Reading side-chain swaps in a minibinder against a VOC domain protein

The surface this binder covers is a stretch of beta strands with a helix and some loop residues alongside. It belongs to a VOC domain-containing protein from Enterococcaceae, and it offers a mix of hydrophobic, polar and charged groups. The binder is a helical miniprotein of 79 residues. The structures here are modeled rather than measured, so read every effect on binding as a prediction.

Target sequence: MIEPKIALFLTLDGKAQEAIQFYQETLDATLLFAITNQEYRERLDPTLEILAGQEQYLSHSILQIGDFQLQLADNPLVEGETIQRGNHLSLSLTLAESQIAQKLYQRLKQKGSQTIQAPSENAFAFFYASVRDPFGVIIQLTVEKEVDPSKKGE

Starting binder: SGLDAEFISLALQLKDADLDEQVALSKKLEVVIAKLAAEGLSPESVKRNAAKAGELTEEVRRAIYIAEAIVDFFKQRRQ

Backbone model:
Amino acid sequence: MIEPKIALFLTLDGKAQEAIQFYQETLDATLLFAITNQEYRERLDPTLEILAGQEQYLSHSILQIGDFQLQLADNPLVEGETIQRGNHLSLSLTLAESQIAQKLYQRLKQKGSQTIQAPSENAFAFFYASVRDPFGVIIQLTVEKEVDPSKKGE
Amino acid sequence: SGLDAEFISLALQLKDADLDEQVALSKKLEVVIAKLAAEGLSPESVKRNAAKAGELTEEVRRAIYIAEAIVDFFKQRRQ
Repeated sequence: MIEPKIALFLTLDGKAQEAIQFYQETLDATLLFAITNQEYRERLDPTLEILAGQEQYLSHSILQIGDFQLQLADNPLVEGETIQRGNHLSLSLTLAESQIAQKLYQRLKQKGSQTIQAPSENAFAFFYASVRDPFGVIIQLTVEKEVDPSKKGE
Repeated sequence: SGLDAEFISLALQLKDADLDEQVALSKKLEVVIAKLAAEGLSPESVKRNAAKAGELTEEVRRAIYIAEAIVDFFKQRRQ
């Protein structure tokens, strides 16, 4: 049986260490691993060329958020292309209680996120909000309403 | 088994390891994984055996997950 391990990988343009601190402060992330370009050259590949001023850029890092892994690095995956901020992907956080979700929403706002959709109730959620964080990541916060199994698949 | 215990012990050490320690521990973990594979076993078999014995605590489960991620990172970069 093959069980893939899935993570989200964020490519940032020199902001990865800043982003790690932000997610530690807002989402209770735990830093598992980080290696700079300089450390990577010293430990893994002495032939690695590092552009001037990028010695402290992160070559790789791993954050744990609950049971989910968020990976961050500063080097572009596609050579010669600049990092583009999109709107088609987001982190979706499902939380147990609206008070927890409200607290998380306020922390995200206080640390520089911009509201896309303010906290509200809808047909599927006691609490829904979405923000764009300072690194361009869309984050959704949801407290789901209980799903009645007999109505599943309507 | 002794390999299972060694794997879990090394994985737990990564929790508070700095980069130099992580490099060293990952090399040791690769050796243990290779020994497991030679017996038809794997980190998944270690996790299954710990669960059957009632020894797969949340701490151990997370340590195994972290260890696999770090070992995979260094292994991929040595290719």

Each variant is built on the best design so far, the baseline, and compared with it. Swaps always refer to binder residues. The first baseline is the starting binder, which the model cannot place on the target with confidence.

L19→F/F74→E is predicted to leave the design a weaker binder. One swap puts an aromatic ring on helix 2, and the other trades a ring on helix 4 for a negative charge. Neither design has a reliable pose, so contacts cannot explain the drop. The starting binder stays the baseline.

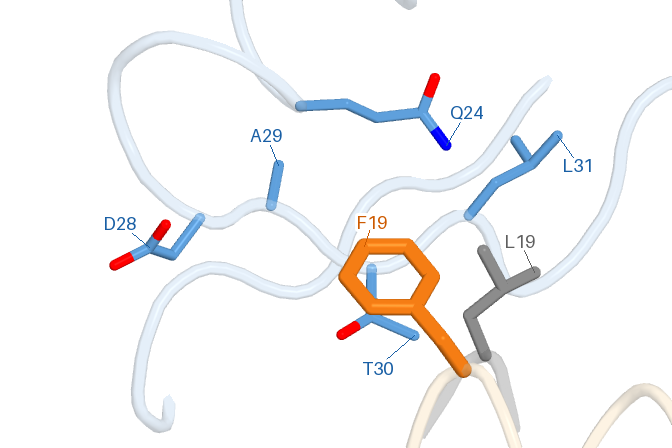
L19→F with the old binder laid onto the new pose, showing the old side chain in gray, the new one in orange and target residues Q24, D28, A29, T30 and L31 in blue. Only one of the repeated predictions is pictured each time, with dashes for its possible hydrogen bonds; only those that persist from model to model count as bonds in the text.

Checked in silico, I70→V/F74→L looks like a wash. Both swaps shrink a helix 4 side chain while keeping it hydrophobic. The placement remains too uncertain to interpret, and neither is kept.

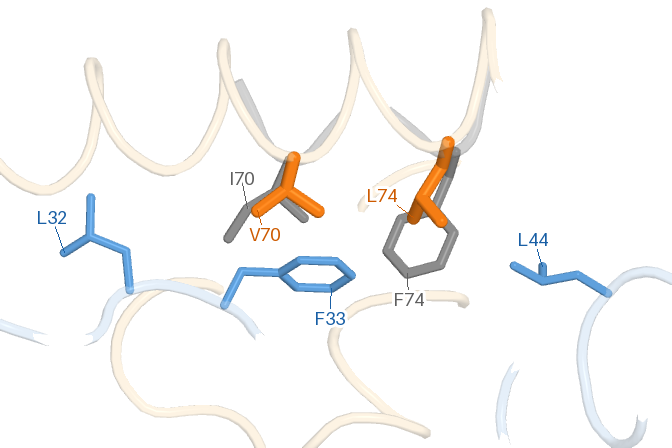
I70→V/F74→L beside target residues L32, F33 and L44.

Our model estimates that E68→T/R77→L diminishes binding. Helix 4 gives up one negative and one positive charge, but without a trustworthy pose there is no telling which matters. The baseline is unchanged.

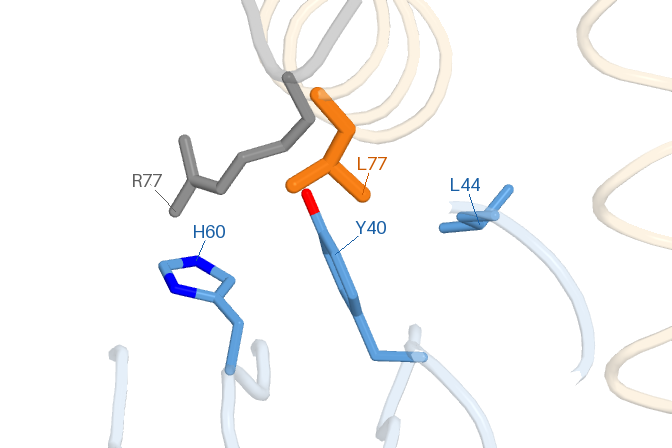
R77→L with target residues Y40, L44 and H60.

The binding outlook for R62→H/I66→R is likely positive, and by a wide margin. The binder now takes a definite pose, with helix 4 against a target strand. Its H62 rests on target T30 and hydrogen bonds to it, while its R66 lies against target L32 and hydrogen bonds to the backbone of L31 and L32.

Arginine suits such a spot because its long stem can cover a hydrophobic side chain while its tip donates hydrogen bonds to backbone oxygens, something isoleucine's side chain cannot do. That plausibly anchors the helix, though the two swaps arrive together and share the credit. This variant becomes the baseline.

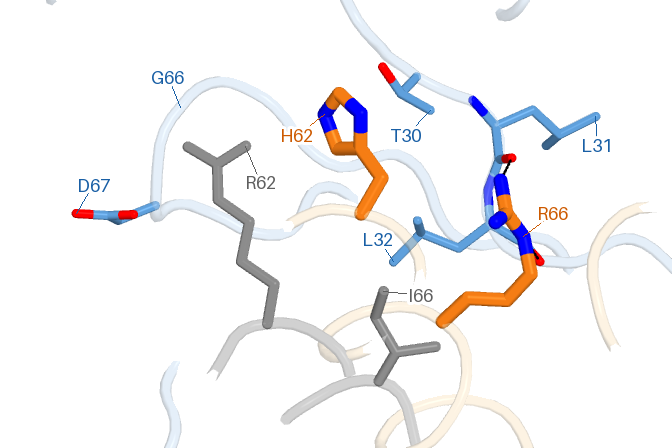
R62→H/I66→R among target residues T30, L31, L32, G66 and D67.

H62→T/R77→H leaves us with what is predicted to be a stronger binder. On helix 4, T62 only grazes target T30 and L32, giving up the histidine's hydrogen bond. Farther along, H77 touches and hydrogen bonds to target Y40 as the arginine does, but no longer reaches L44. These thinner contacts do not explain the gain, although they suggest that the bond to T30 is dispensable. Both swaps are carried forward.

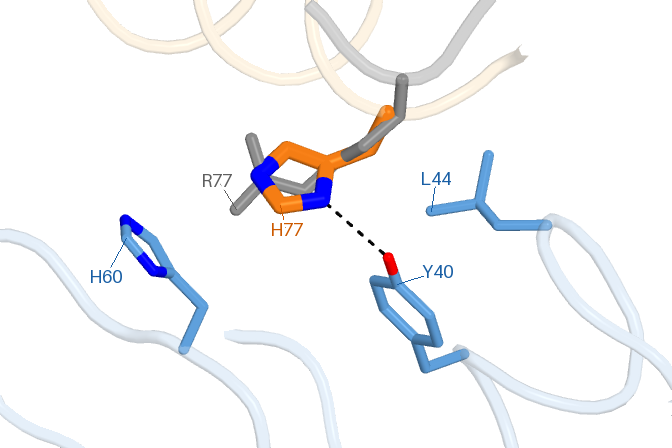
R77→H next to target residues Y40, L44 and H60.

In silico, R61→K looks like an even trade. The baseline's R61, on helix 4, forms a salt bridge with target D67 and a hydrogen bond to the backbone of G66 in the same loop. Lysine keeps the charge but makes no lasting contact. Those links may be worth little because water competes for exposed polar groups. R61 stays.

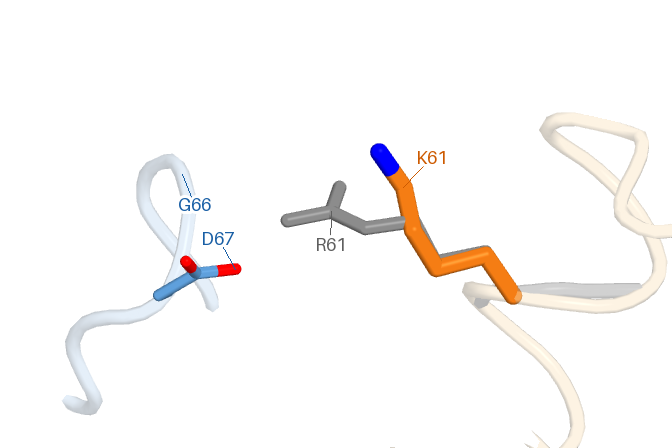
R61→K by target residues G66 and D67.

Our model estimates that R66→V/R78→L sharply reduces binding. V66 still touches target L32 but cannot make the arginine's backbone hydrogen bonds. L78, in the binder's tail, settles against target L44, which R78 only brushes. Elsewhere, binder Q22 loses contact with target F33, and binder R61 loses its bond to target G66. The missing anchor at position 66 is a reasonable suspect, though this pair does not isolate it. Both swaps are dropped.

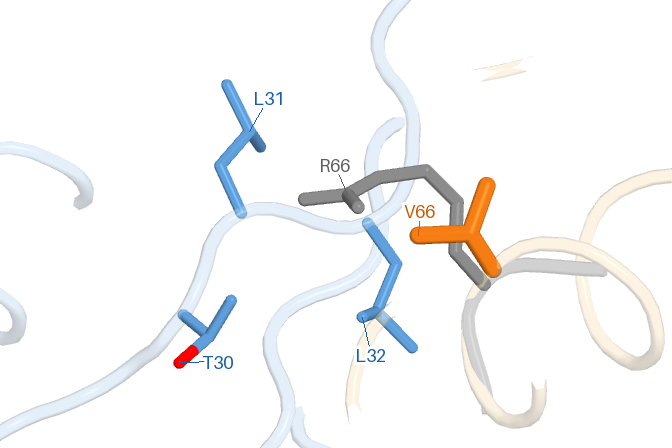
R66→V against target residues T30, L31 and L32.

For I70→W, the predicted binding outlook is strongly negative. I70 sits in the middle of helix 4, against target F33. Tryptophan reaches both F33 and I35, but its neighbors rearrange. Binder L19 loses target I35, binder Q22 loses target F33, and binder A69 moves from target I62 to F33, while binder H77 picks up target H60. The big ring seems to disturb the fit of both helices, at a cost its new contacts do not repay. The baseline keeps I70.

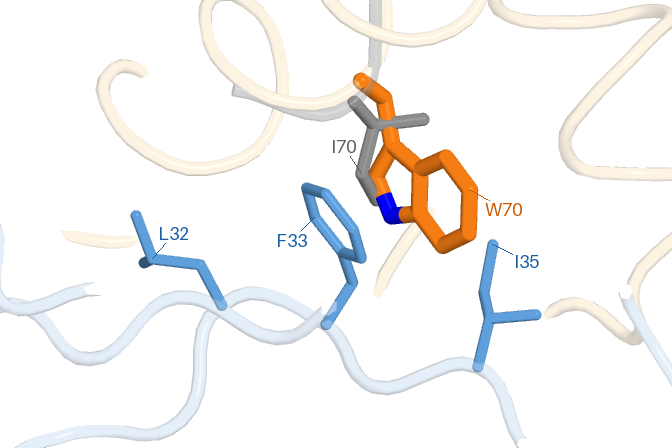
I70→W with target residues L32, F33 and I35.

D20→Y/F73→Y is expected to leave the binder weaker. On helix 2, D20 trades its salt bridge with target R43 for a tyrosine lying against that residue. On helix 4, F73 nestles among target F33, I35, Y40, L44 and H60. Y73 keeps these neighbors except Y40, which also loses its hydrogen bond with binder H77. The cost could come from the lost charge pair, from a hydroxyl in a largely hydrophobic pocket, or from both. Neither swap is kept.

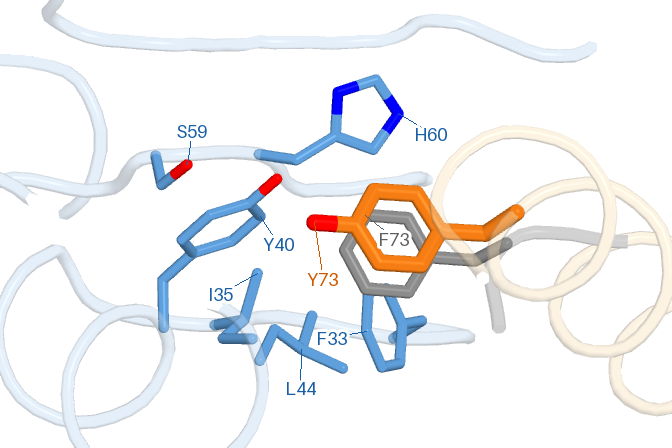
F73→Y among target residues F33, I35, Y40, L44, S59 and H60.

Checked in silico on its own, I70→V looks neutral. Valine is one carbon smaller and still meets target F33. Set beside the tryptophan result, this suggests that the position tolerates a little trimming much better than a lot of added bulk. I70 remains in the baseline.

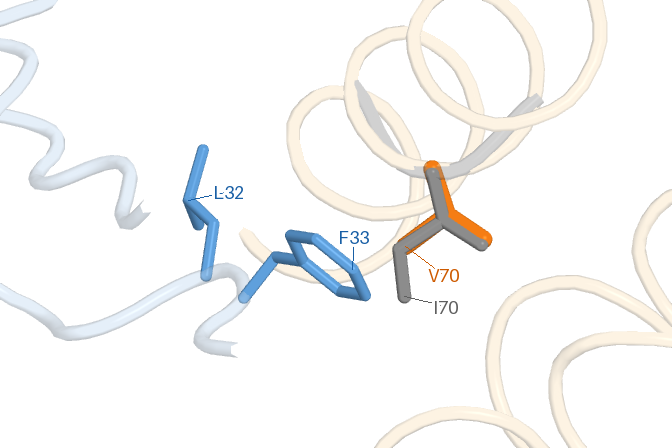
I70→V beside target residues L32 and F33.

The model estimates that Y65→R makes little difference to binding. Y65, on helix 4, lies against target L32 and Q64 and hydrogen bonds to D67. Arginine gives up L32, keeps Q64, and forms a salt bridge with D67 and a hydrogen bond to the target backbone at G66. Binder R61 loses those same two links, so one arginine appears simply to take over from the other. Y65 stays.

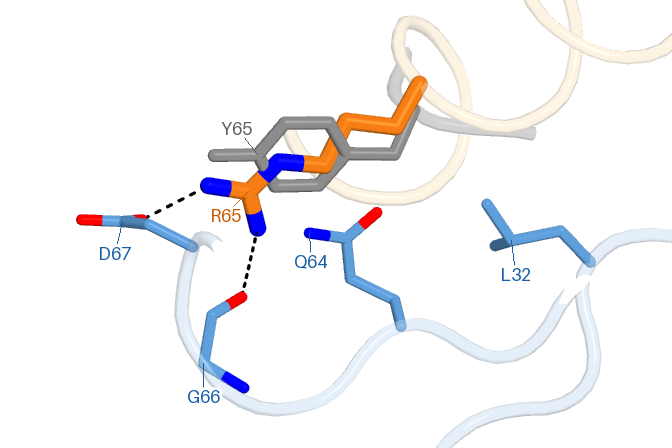
Y65→R with target residues L32, Q64, G66 and D67.

The binding outlook for V23→M is likely positive. V23, on helix 2, has no consistent contact with the target, whereas the longer, flexible methionine reaches R43 on the target's helix. The carbon stem of an arginine is a useful packing surface, and covering it probably accounts for the gain. M23 joins the baseline.

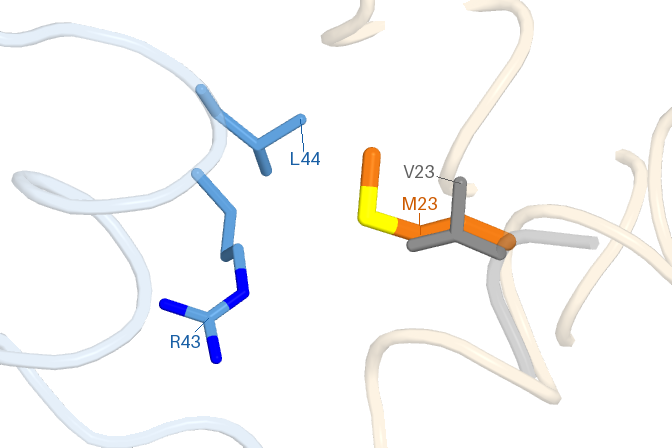
V23→M near target residues R43 and L44.

F73→G leaves a far weaker binder in the prediction. With the ring gone from its pocket among target F33, I35, Y40, L44 and H60, only faint contact with F33 and H60 remains. The effects spread, as binder Q22 leaves target F33 and binder R66 loses its bonds to the target backbone at L31 and L32. A new backbone hydrogen bond from binder H77 to target Y40 does not compensate. The ring seems to seat the whole interface, and glycine may also loosen the helix. F73 is retained.

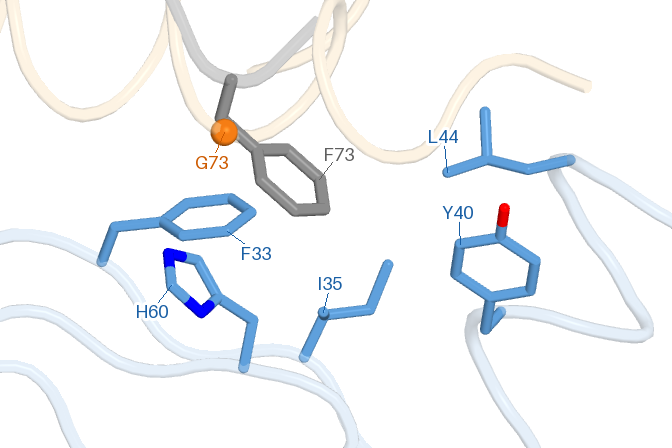
F73→G among target residues F33, I35, Y40, L44 and H60.

Run in silico, R61→G looks like a wash. The salt bridge to target D67 and the hydrogen bond to G66 disappear, just as they do with lysine. Two very different replacements now suggest that these contacts add little. The baseline is unchanged.

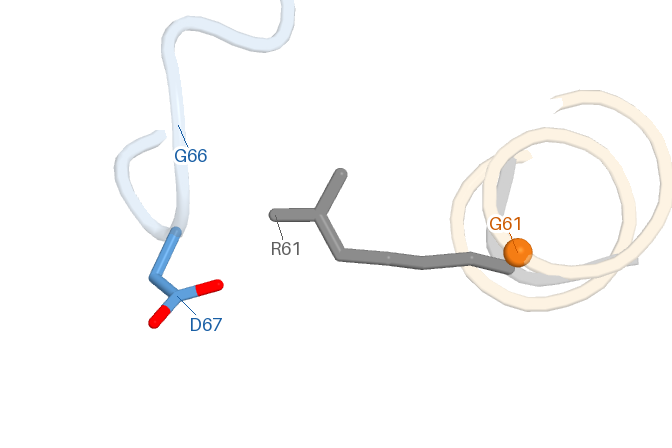
R61→G by target residues G66 and D67.

Our model estimates that Y65→K/R66→A greatly diminishes binding. K65 keeps contact with target Q64 and forms a salt bridge with D67, but lets go of L32. A66 still touches target L32, without the hydrogen bonds to the strand's backbone. Since position 65 accepts arginine with a similar change in contacts, suspicion falls on position 66, though lysine is not tested alone. Neither swap is carried forward.

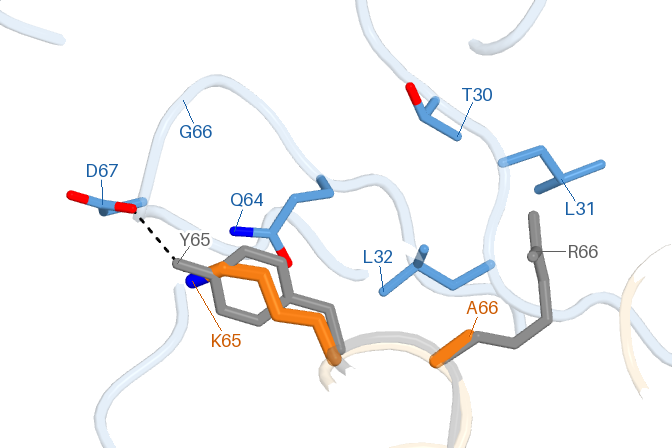
Y65→K/R66→A with target residues T30, L31, L32, Q64, G66 and D67.

For R66→V/F74→M, the binding outlook is likely negative. Valine again keeps contact with target L32 and forfeits the backbone bonds. F74, on helix 4, spans target F33 and L44, while methionine meets only F33. Either loss could contribute. The drop is milder than for R66→V/R78→L, but both the partner swap and the baseline differ. The baseline stands.

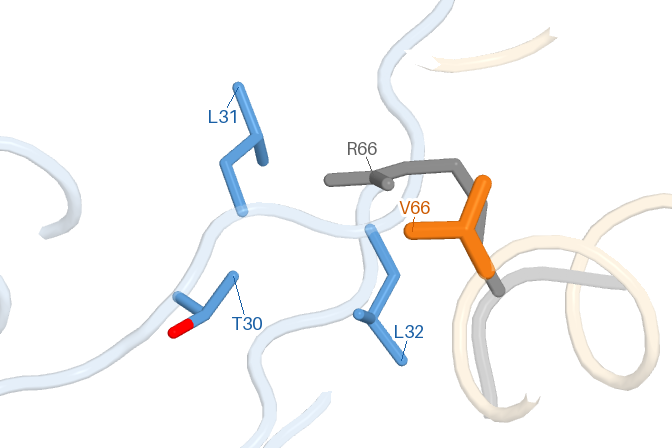
R66→V alongside target residues T30, L31 and L32.

The best design overall is the baseline set by V23→M. It differs from the start by V23→M/R62→T/I66→R/R77→H, has a confidently modeled interface, and is predicted to bind far better.

Final binder: SGLDAEFISLALQLKDADLDEQMALSKKLEVVIAKLAAEGLSPESVKRNAAKAGELTEEVRTAIYRAEAIVDFFKQHRQ

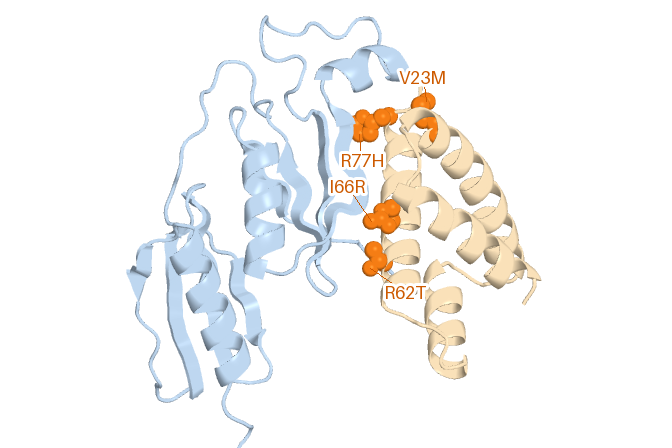
The whole final complex, with the target in pale blue, the binder in pale orange and the side chains that differ from the start as orange spheres.

Against this target, the predictions favor a helix that combines a hydrophobic core with a polar anchor. The core is phenylalanine at binder position 73, seated among target F33, I35, Y40, L44 and H60. Beside it, position 70 does well with a compact isoleucine or valine against target F33, and the best design keeps phenylalanine at 74. The anchor appears to be arginine at 66, bonded to the target backbone at L31 and L32. Every variant that replaces it fares worse, although each also carries a second swap.

Around that center, the predictions favor methionine at binder position 23 against target R43, which also pairs with binder D20. Threonine at 62 and histidine at 77 are favored as a pair. Near the target's G66 and D67 there is more freedom, since binder position 61 accepts lysine or glycine and position 65 accepts arginine. The changes to avoid are emptying the pocket at 73, crowding 70 with tryptophan and shortening 66 to a small hydrophobic residue, along with putting tyrosines at 20 and 73 together.